# Substitutions in a nanobody against a thioredoxin-like protein

The target is a thioredoxin-like fold domain-containing protein from Chloroflexota.

Target sequence: MKVVYYKSIVCPRCIPTNRLIKRLKHTHPEIQVEEVEILTNMRRARADGVKHVPTIIAGTRRFYHAPTLEELVRAVKAAPESMNMA

Starting nanobody, numbered sequentially along the chain: QVQLVESGGGLVQAGGSLRLSCAASGRISSDNTMGWFRQAPGKEREFVAAITLRYGTTYYADSVKGRFTISRDNAKNTVYLQMNSLKPEDTAVYYCAAFRLRGYGGTSYIFEFYWGQGTQVTVSS

Nothing here was measured experimentally: all structures and effects on binding are computational predictions.

1. Is F99→D + Y109→M + F113→M, in the nanobody's CDR3, likely to hurt the interaction with the target? Yes, predicted binding falls below that of the starting design, which remains the running best. Three aromatic rings give way to an acid and two flexible side chains. Neither design can be placed reliably on the target, so contacts cannot explain the decline.

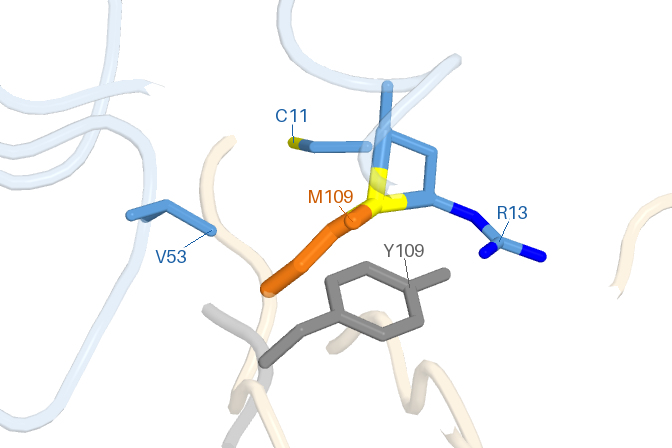
Y109→M is shown with target C11, R13 and V53, with the old side chain gray, the new one orange and target residues blue. Only one of the repeated predictions is pictured each time, with dashes for its possible hydrogen bonds; the discussion ignores those that don't recur across predictions.

2. Does S108→G in CDR3 cost us anything in binding? No, predicted binding holds, and the running best stays. Where the serine had no dependable placement, the glycine brushes H52 and V53 in a target loop. Glycine frees the backbone but has no side chain to bury, which may be why this light contact brings no gain.

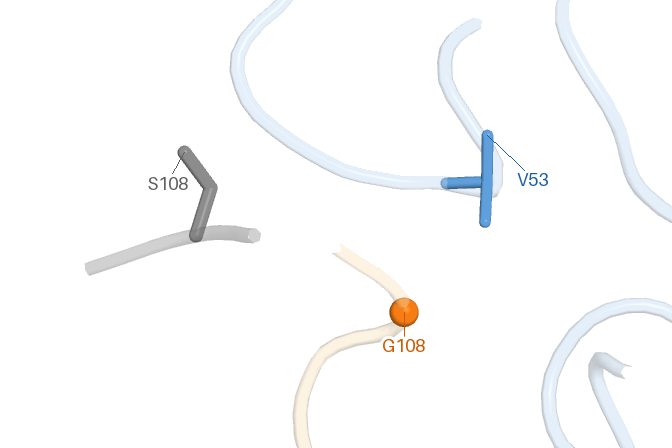
S108→G is shown near target V53, with the old binder laid onto the new pose.

3. How would you characterise the effect of Y109→F + F113→W in CDR3? Neutral: modelled binding is about the same, and neither substitution is kept. Both positions now have identifiable partners, with F109 lying against target K51 and H52, and W113 against L39 and M42. Rings suit the nonpolar parts of these side chains, yet the contacts bring no overall advantage.

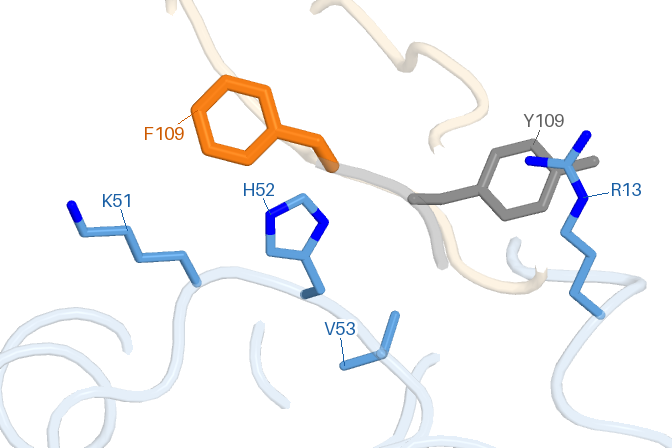
Y109→F is shown with target R13, K51, H52 and V53.

4. Could F111→L in CDR3 hurt the interaction? No, it is predicted to stay much the same, so the starting design stands. Leucine keeps the position hydrophobic while removing the ring. The binding arrangement is uncertain with either residue.

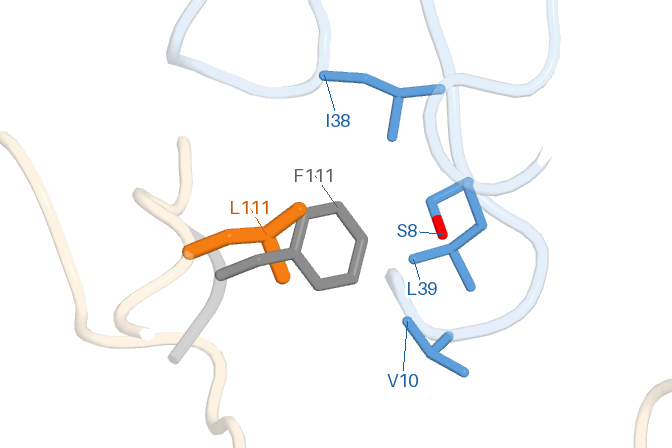
F111→L is shown with target S8, V10, I38 and L39.

5. Do we give up any binding with Y59→F in CDR2? No, the prediction hardly moves, and the variant is set aside. The substitution removes only the tyrosine hydroxyl. With the nanobody's position unresolved before and after, no contact can be assigned to either ring.

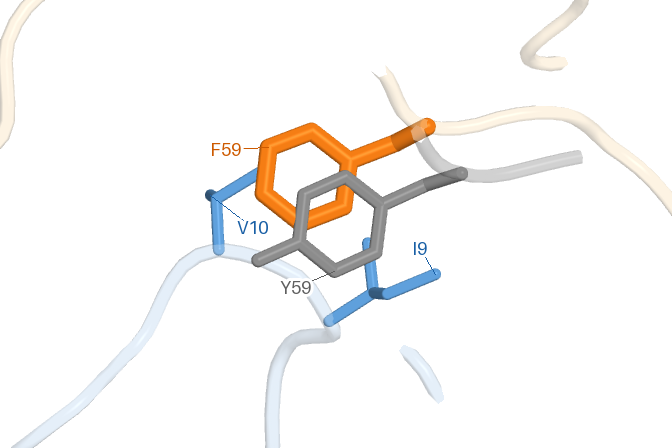
Y59→F is shown with target I9 and V10.

6. What is the effect of I110→D in CDR3? Neutral: computed binding is essentially unaltered, as is the running best. Exchanging a branched hydrocarbon for a negative charge is chemically drastic. Neither design docks convincingly, however, so this says little about what the position would need in a settled interface.

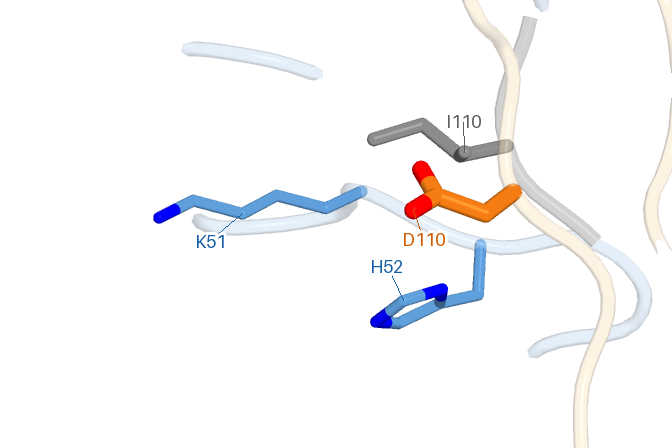
I110→D is shown with target K51 and H52.

7. Would L101→P in CDR3 be likely to weaken the interaction? No, it probably stays the same, and leucine is retained. Proline restricts the backbone and removes a hydrogen-bond donor, but this stiffening does not give the nanobody a defined place on the target.

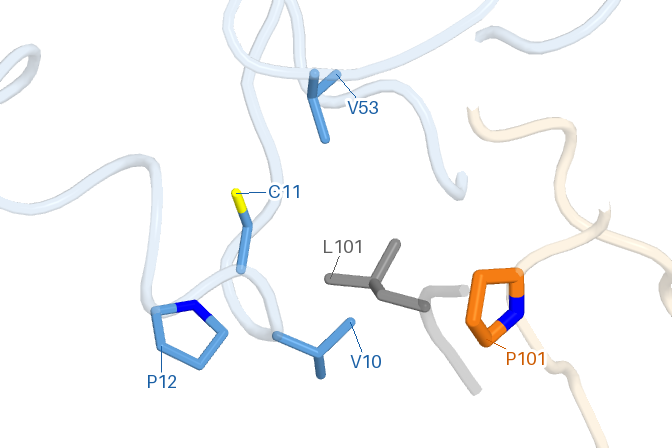
L101→P is shown with target V10, C11, P12 and V53.

8. Is there a binding cost to F99→V in CDR3? No, predicted binding holds without improving, so phenylalanine stays. Its placement was uncertain, and the shorter valine makes no lasting contact with the target.

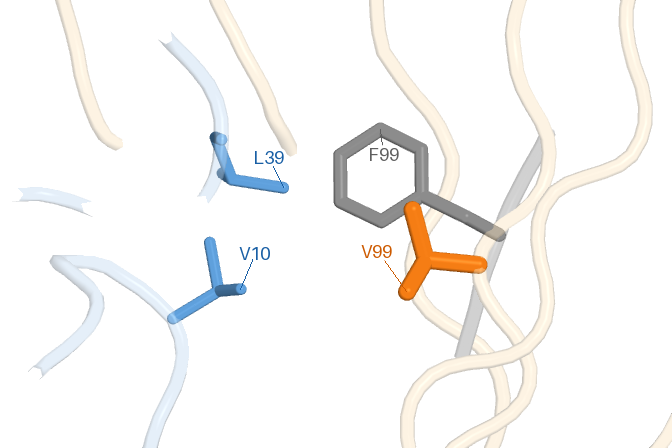
F99→V is shown with target V10 and L39.

9. How does Y59→P + L101→H + S108→Y, spanning CDR2 and CDR3, affect binding? The expected effect is neutral, and none of the three is carried forward. The variant constrains CDR2 and adds polar rings to CDR3. Its orientation remains doubtful, and opposing effects could be hidden in the combination.

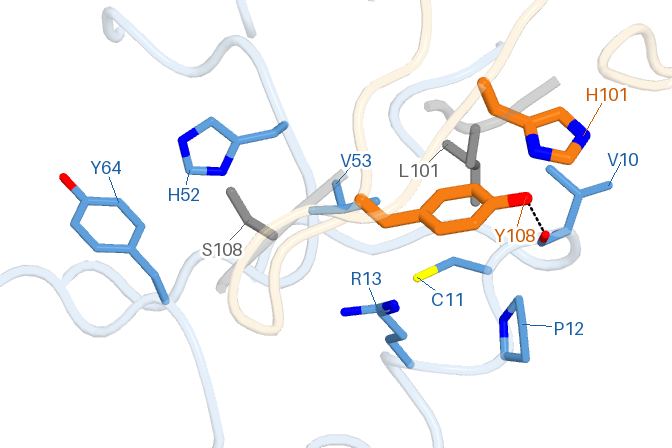
S108→Y + L101→H is shown with target residues including V10, P12, R13, H52 and V53.

10. Is F99→G in CDR3 likely to harm the interaction? No, it is predicted to be about the same, and the starting design remains the running best. Even removing the whole side chain makes little difference, perhaps because there is no established interface to disrupt.

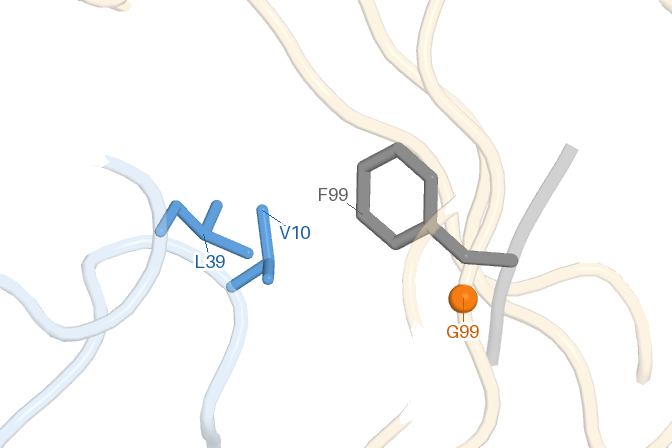
F99→G is shown with target V10 and L39.

11. Does F99→Y + T107→N in CDR3 cost any binding? No, modelled binding holds, and both original residues stay. The added hydroxyl and amide could form hydrogen bonds, but the complex is still too poorly defined to identify partners for them.

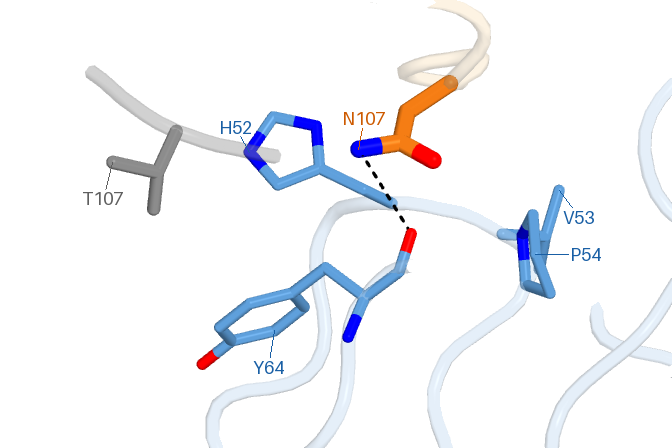
T107→N is shown with target H52, V53, P54 and Y64, with the old binder laid onto the new pose.

12. How would you describe the effect of R102→G in CDR3? Strongly favourable: predicted binding improves greatly, and this variant becomes the running best. The nanobody now adopts a defined position, although G102 itself has no persistent contact with the target. The benefit therefore seems indirect. Glycine may let CDR3 bend into a better shape, and removing a bulky positive side chain may ease the approach to a surface bearing target R13 and K51.

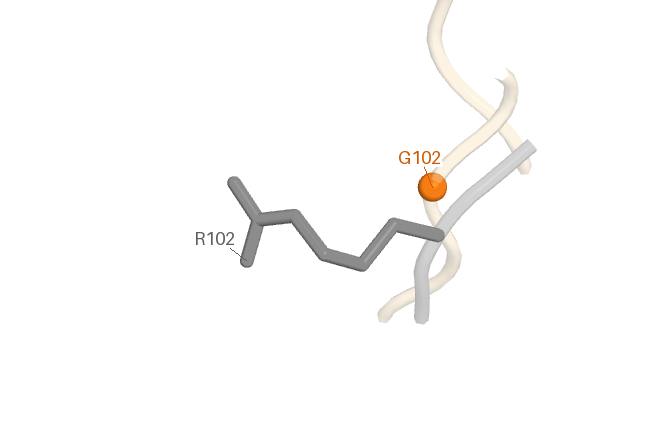
R102→G is shown, with no target residue close enough to be drawn.

13. Is T57→N + L101→Y, in CDR2 and CDR3 respectively, likely to hurt the interaction? Yes, predicted binding is far worse, and the R102→G design remains the running best. Position 57 stays clear of the target with either residue. L101 rests against target V10, and the larger tyrosine extends this contact to C11 and P12. Meanwhile, nanobody T107 loses its hydrogen bond to target H52 and its contact with V53. The ring may draw CDR3 toward one target loop at the expense of another, though its effect is not separated from that of N57.

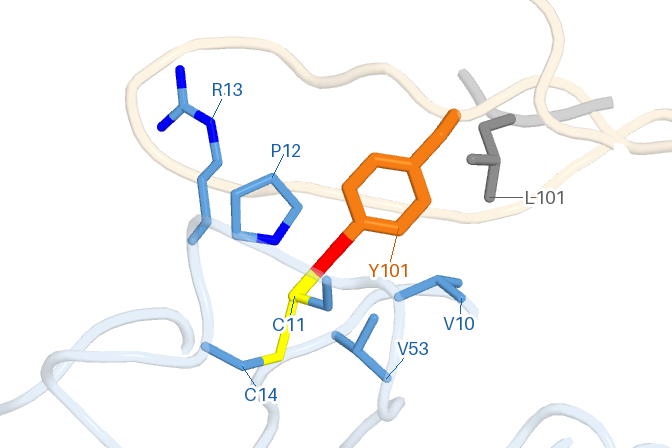
L101→Y is shown with target V10, C11, P12, R13, C14 and V53.

14. Does R100→D + F111→W in CDR3 cost us anything? No, it gains predicted binding and becomes the running best. Position 100 has no stable target contact before or after, but its charge reversal may suit this basic surface. F111 was also unengaged, whereas W111 lies against M42, A45 and R46 in a target helix and hydrogen-bonds to the backbone of V50. Tryptophan suits such a site by combining a broad ring with an NH donor. The nanobody also shifts: framework F37 moves from target L39 and T40 to M42, framework F47 moves from target I9 to T40, and framework E44 gains a salt bridge with target R43. Either substitution, or both, could drive the gain.

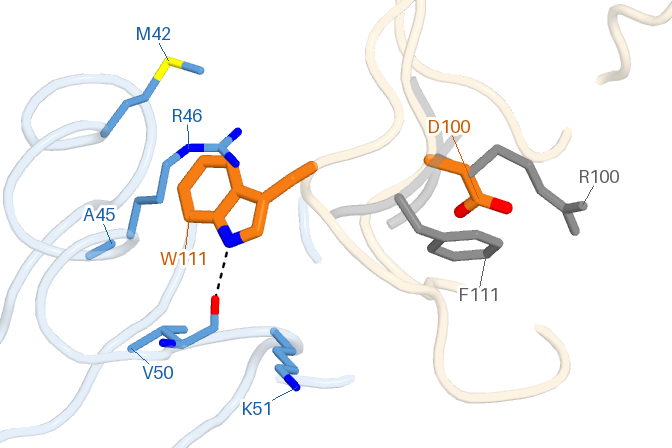
F111→W + R100→D is shown with target M42, A45, R46, V50 and K51, with the old binder laid onto the new pose.

15. What does Y59→K + G102→Y + Y109→S, across CDR2 and CDR3, do to binding? It is unfavourable: computed binding suffers, and the running best is unchanged. K59 keeps the tyrosine's contacts with target I9 and E37, and S109 still meets target K51, but both lack the ring's broad surface. Where G102 only grazed target C11 and R13, Y102 presses against P12 and R13 and hydrogen-bonds to R13 through its own backbone. Nanobody L101 trades target I38 for V10. Lost aromatic surface or lost glycine flexibility may outweigh the new contacts, but this variant cannot distinguish them.

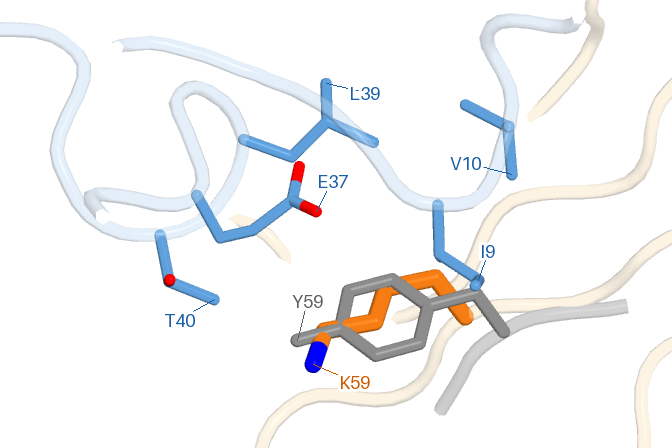
Y59→K is shown with target I9, V10, E37, L39 and T40.

16. Might I110→L in CDR3 hurt the interaction? Yes, it is predicted to, so isoleucine stays. I110 nestles against target I38, K51, H52 and V53, with a hydrogen bond between its backbone and that of K51. Leucine preserves all of this except the V53 contact. Nearby, nanobody S108 loses its backbone hydrogen bond to target H52, and nanobody Y109 loses contact with target K51. The two side chains are the same size, so isoleucine's branch close to the backbone probably helps hold this stretch along the target loop. That preference was invisible when I110→D was tried in the poorly docked starting design.

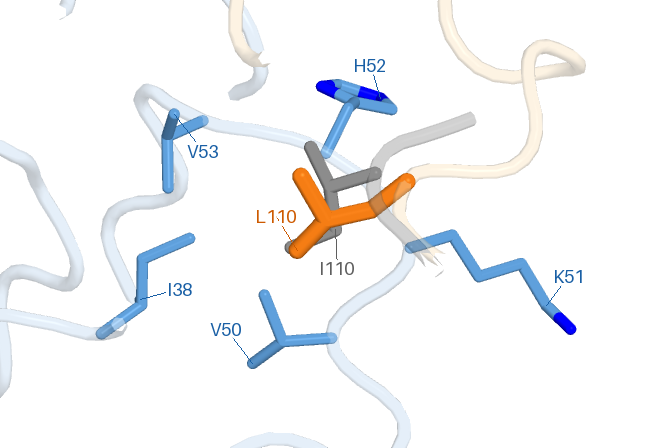
I110→L is shown with target I38, V50, K51, H52 and V53.

17. Do we pay a price in binding for G103→M + Y104→F + W111→I in CDR3? Yes, a large one in the prediction, and the running best stands. Beforehand, G103 skims target R13, Y104 rests on P12, and W111 covers M42, A45 and R46 while bonding to the V50 backbone. Afterwards, the nanobody can no longer be positioned reliably. Methionine may restrict a turn that needs glycine, phenylalanine lacks the hydroxyl, and isoleucine offers no polar group to V50 or R46. No one substitution can be singled out.

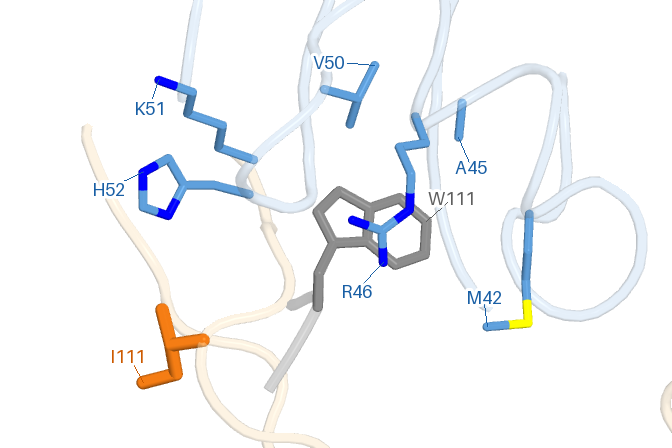
W111→I is shown with target M42, A45, R46, V50, K51 and H52, with the variant laid onto the earlier design's pose.

18. How would you characterise Y59→F + T107→S + W111→D, in CDR2 and CDR3? Favourable: predicted binding improves, making this the running best. F59 keeps target I9 and E37 and adds L39 and T40, a partly nonpolar patch that suits a ring without a hydroxyl. S107 gives up threonine's contact with target H52. D111 exchanges tryptophan's packing and hydrogen bond for a salt bridge with target R46, so a large ring is not essential here. Elsewhere, nanobody I110 trades target H52 for M42, L101 leaves target I38, and S108 loses its backbone bond to H52. The salt bridge and wider ring contact plausibly outweigh these losses, but the credit belongs to the set, since Y59→F alone was tried only in the starting design, where it was neutral.

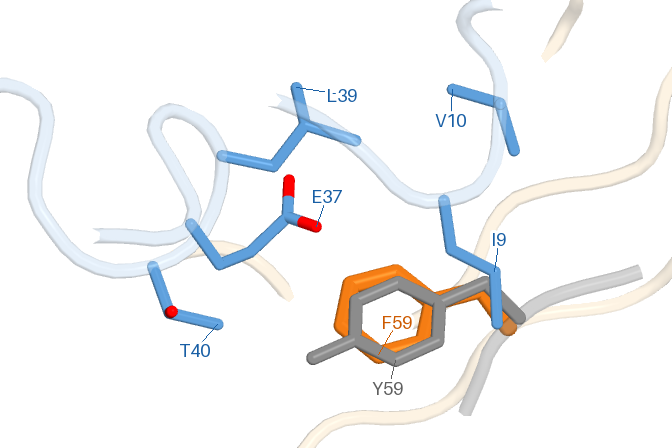
Y59→F is shown with target I9, V10, E37, L39 and T40.

The best design overall carries Y59→F + R100→D + R102→G + T107→S + F111→D. It is predicted to bind far better than the start, with moderate confidence in the modelled interface.

Final sequence: QVQLVESGGGLVQAGGSLRLSCAASGRISSDNTMGWFRQAPGKEREFVAAITLRYGTTFYADSVKGRFTISRDNAKNTVYLQMNSLKPEDTAVYYCAAFDLGGYGGSSYIDEFYWGQGTQVTVSS

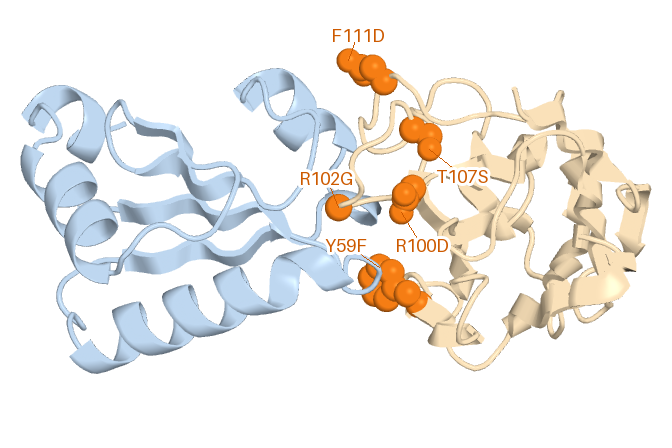
The final complex is shown with the target pale blue, the binder pale orange and the side chains that differ from the start as orange spheres.

For this target, the predictions favour nonpolar and aromatic cover over L39 and M42. Nanobody F47, F59, F99 and L101 meet L39, F37 and I110 meet M42, and F113 touches both. Around that patch, nanobody F59 reaches target I9 and E37, while nanobody T33 and T52 sit against target V10. Along the target's K51 loop, the predictions favour isoleucine at nanobody position 110, bonded backbone to backbone with K51, with nanobody Y109 lying alongside.

The target's arginines are matched by polar partners in the model: nanobody E44 pairs with R43, D111 pairs with R46, and Y104 hydrogen-bonds to R13. At nanobody position 111, both tryptophan and aspartate appear in improved designs, and each offers a polar interaction. The clearest single preference is for glycine over arginine at nanobody position 102, probably for the sake of loop shape or charge.

The predictions argue against R102 and L110 in the nanobody and, less certainly because other substitutions came with them, against tyrosine at 101 or 102 and isoleucine at 111. They also discourage adding contacts in one part of CDR3 at the expense of the rest of the loop's fit.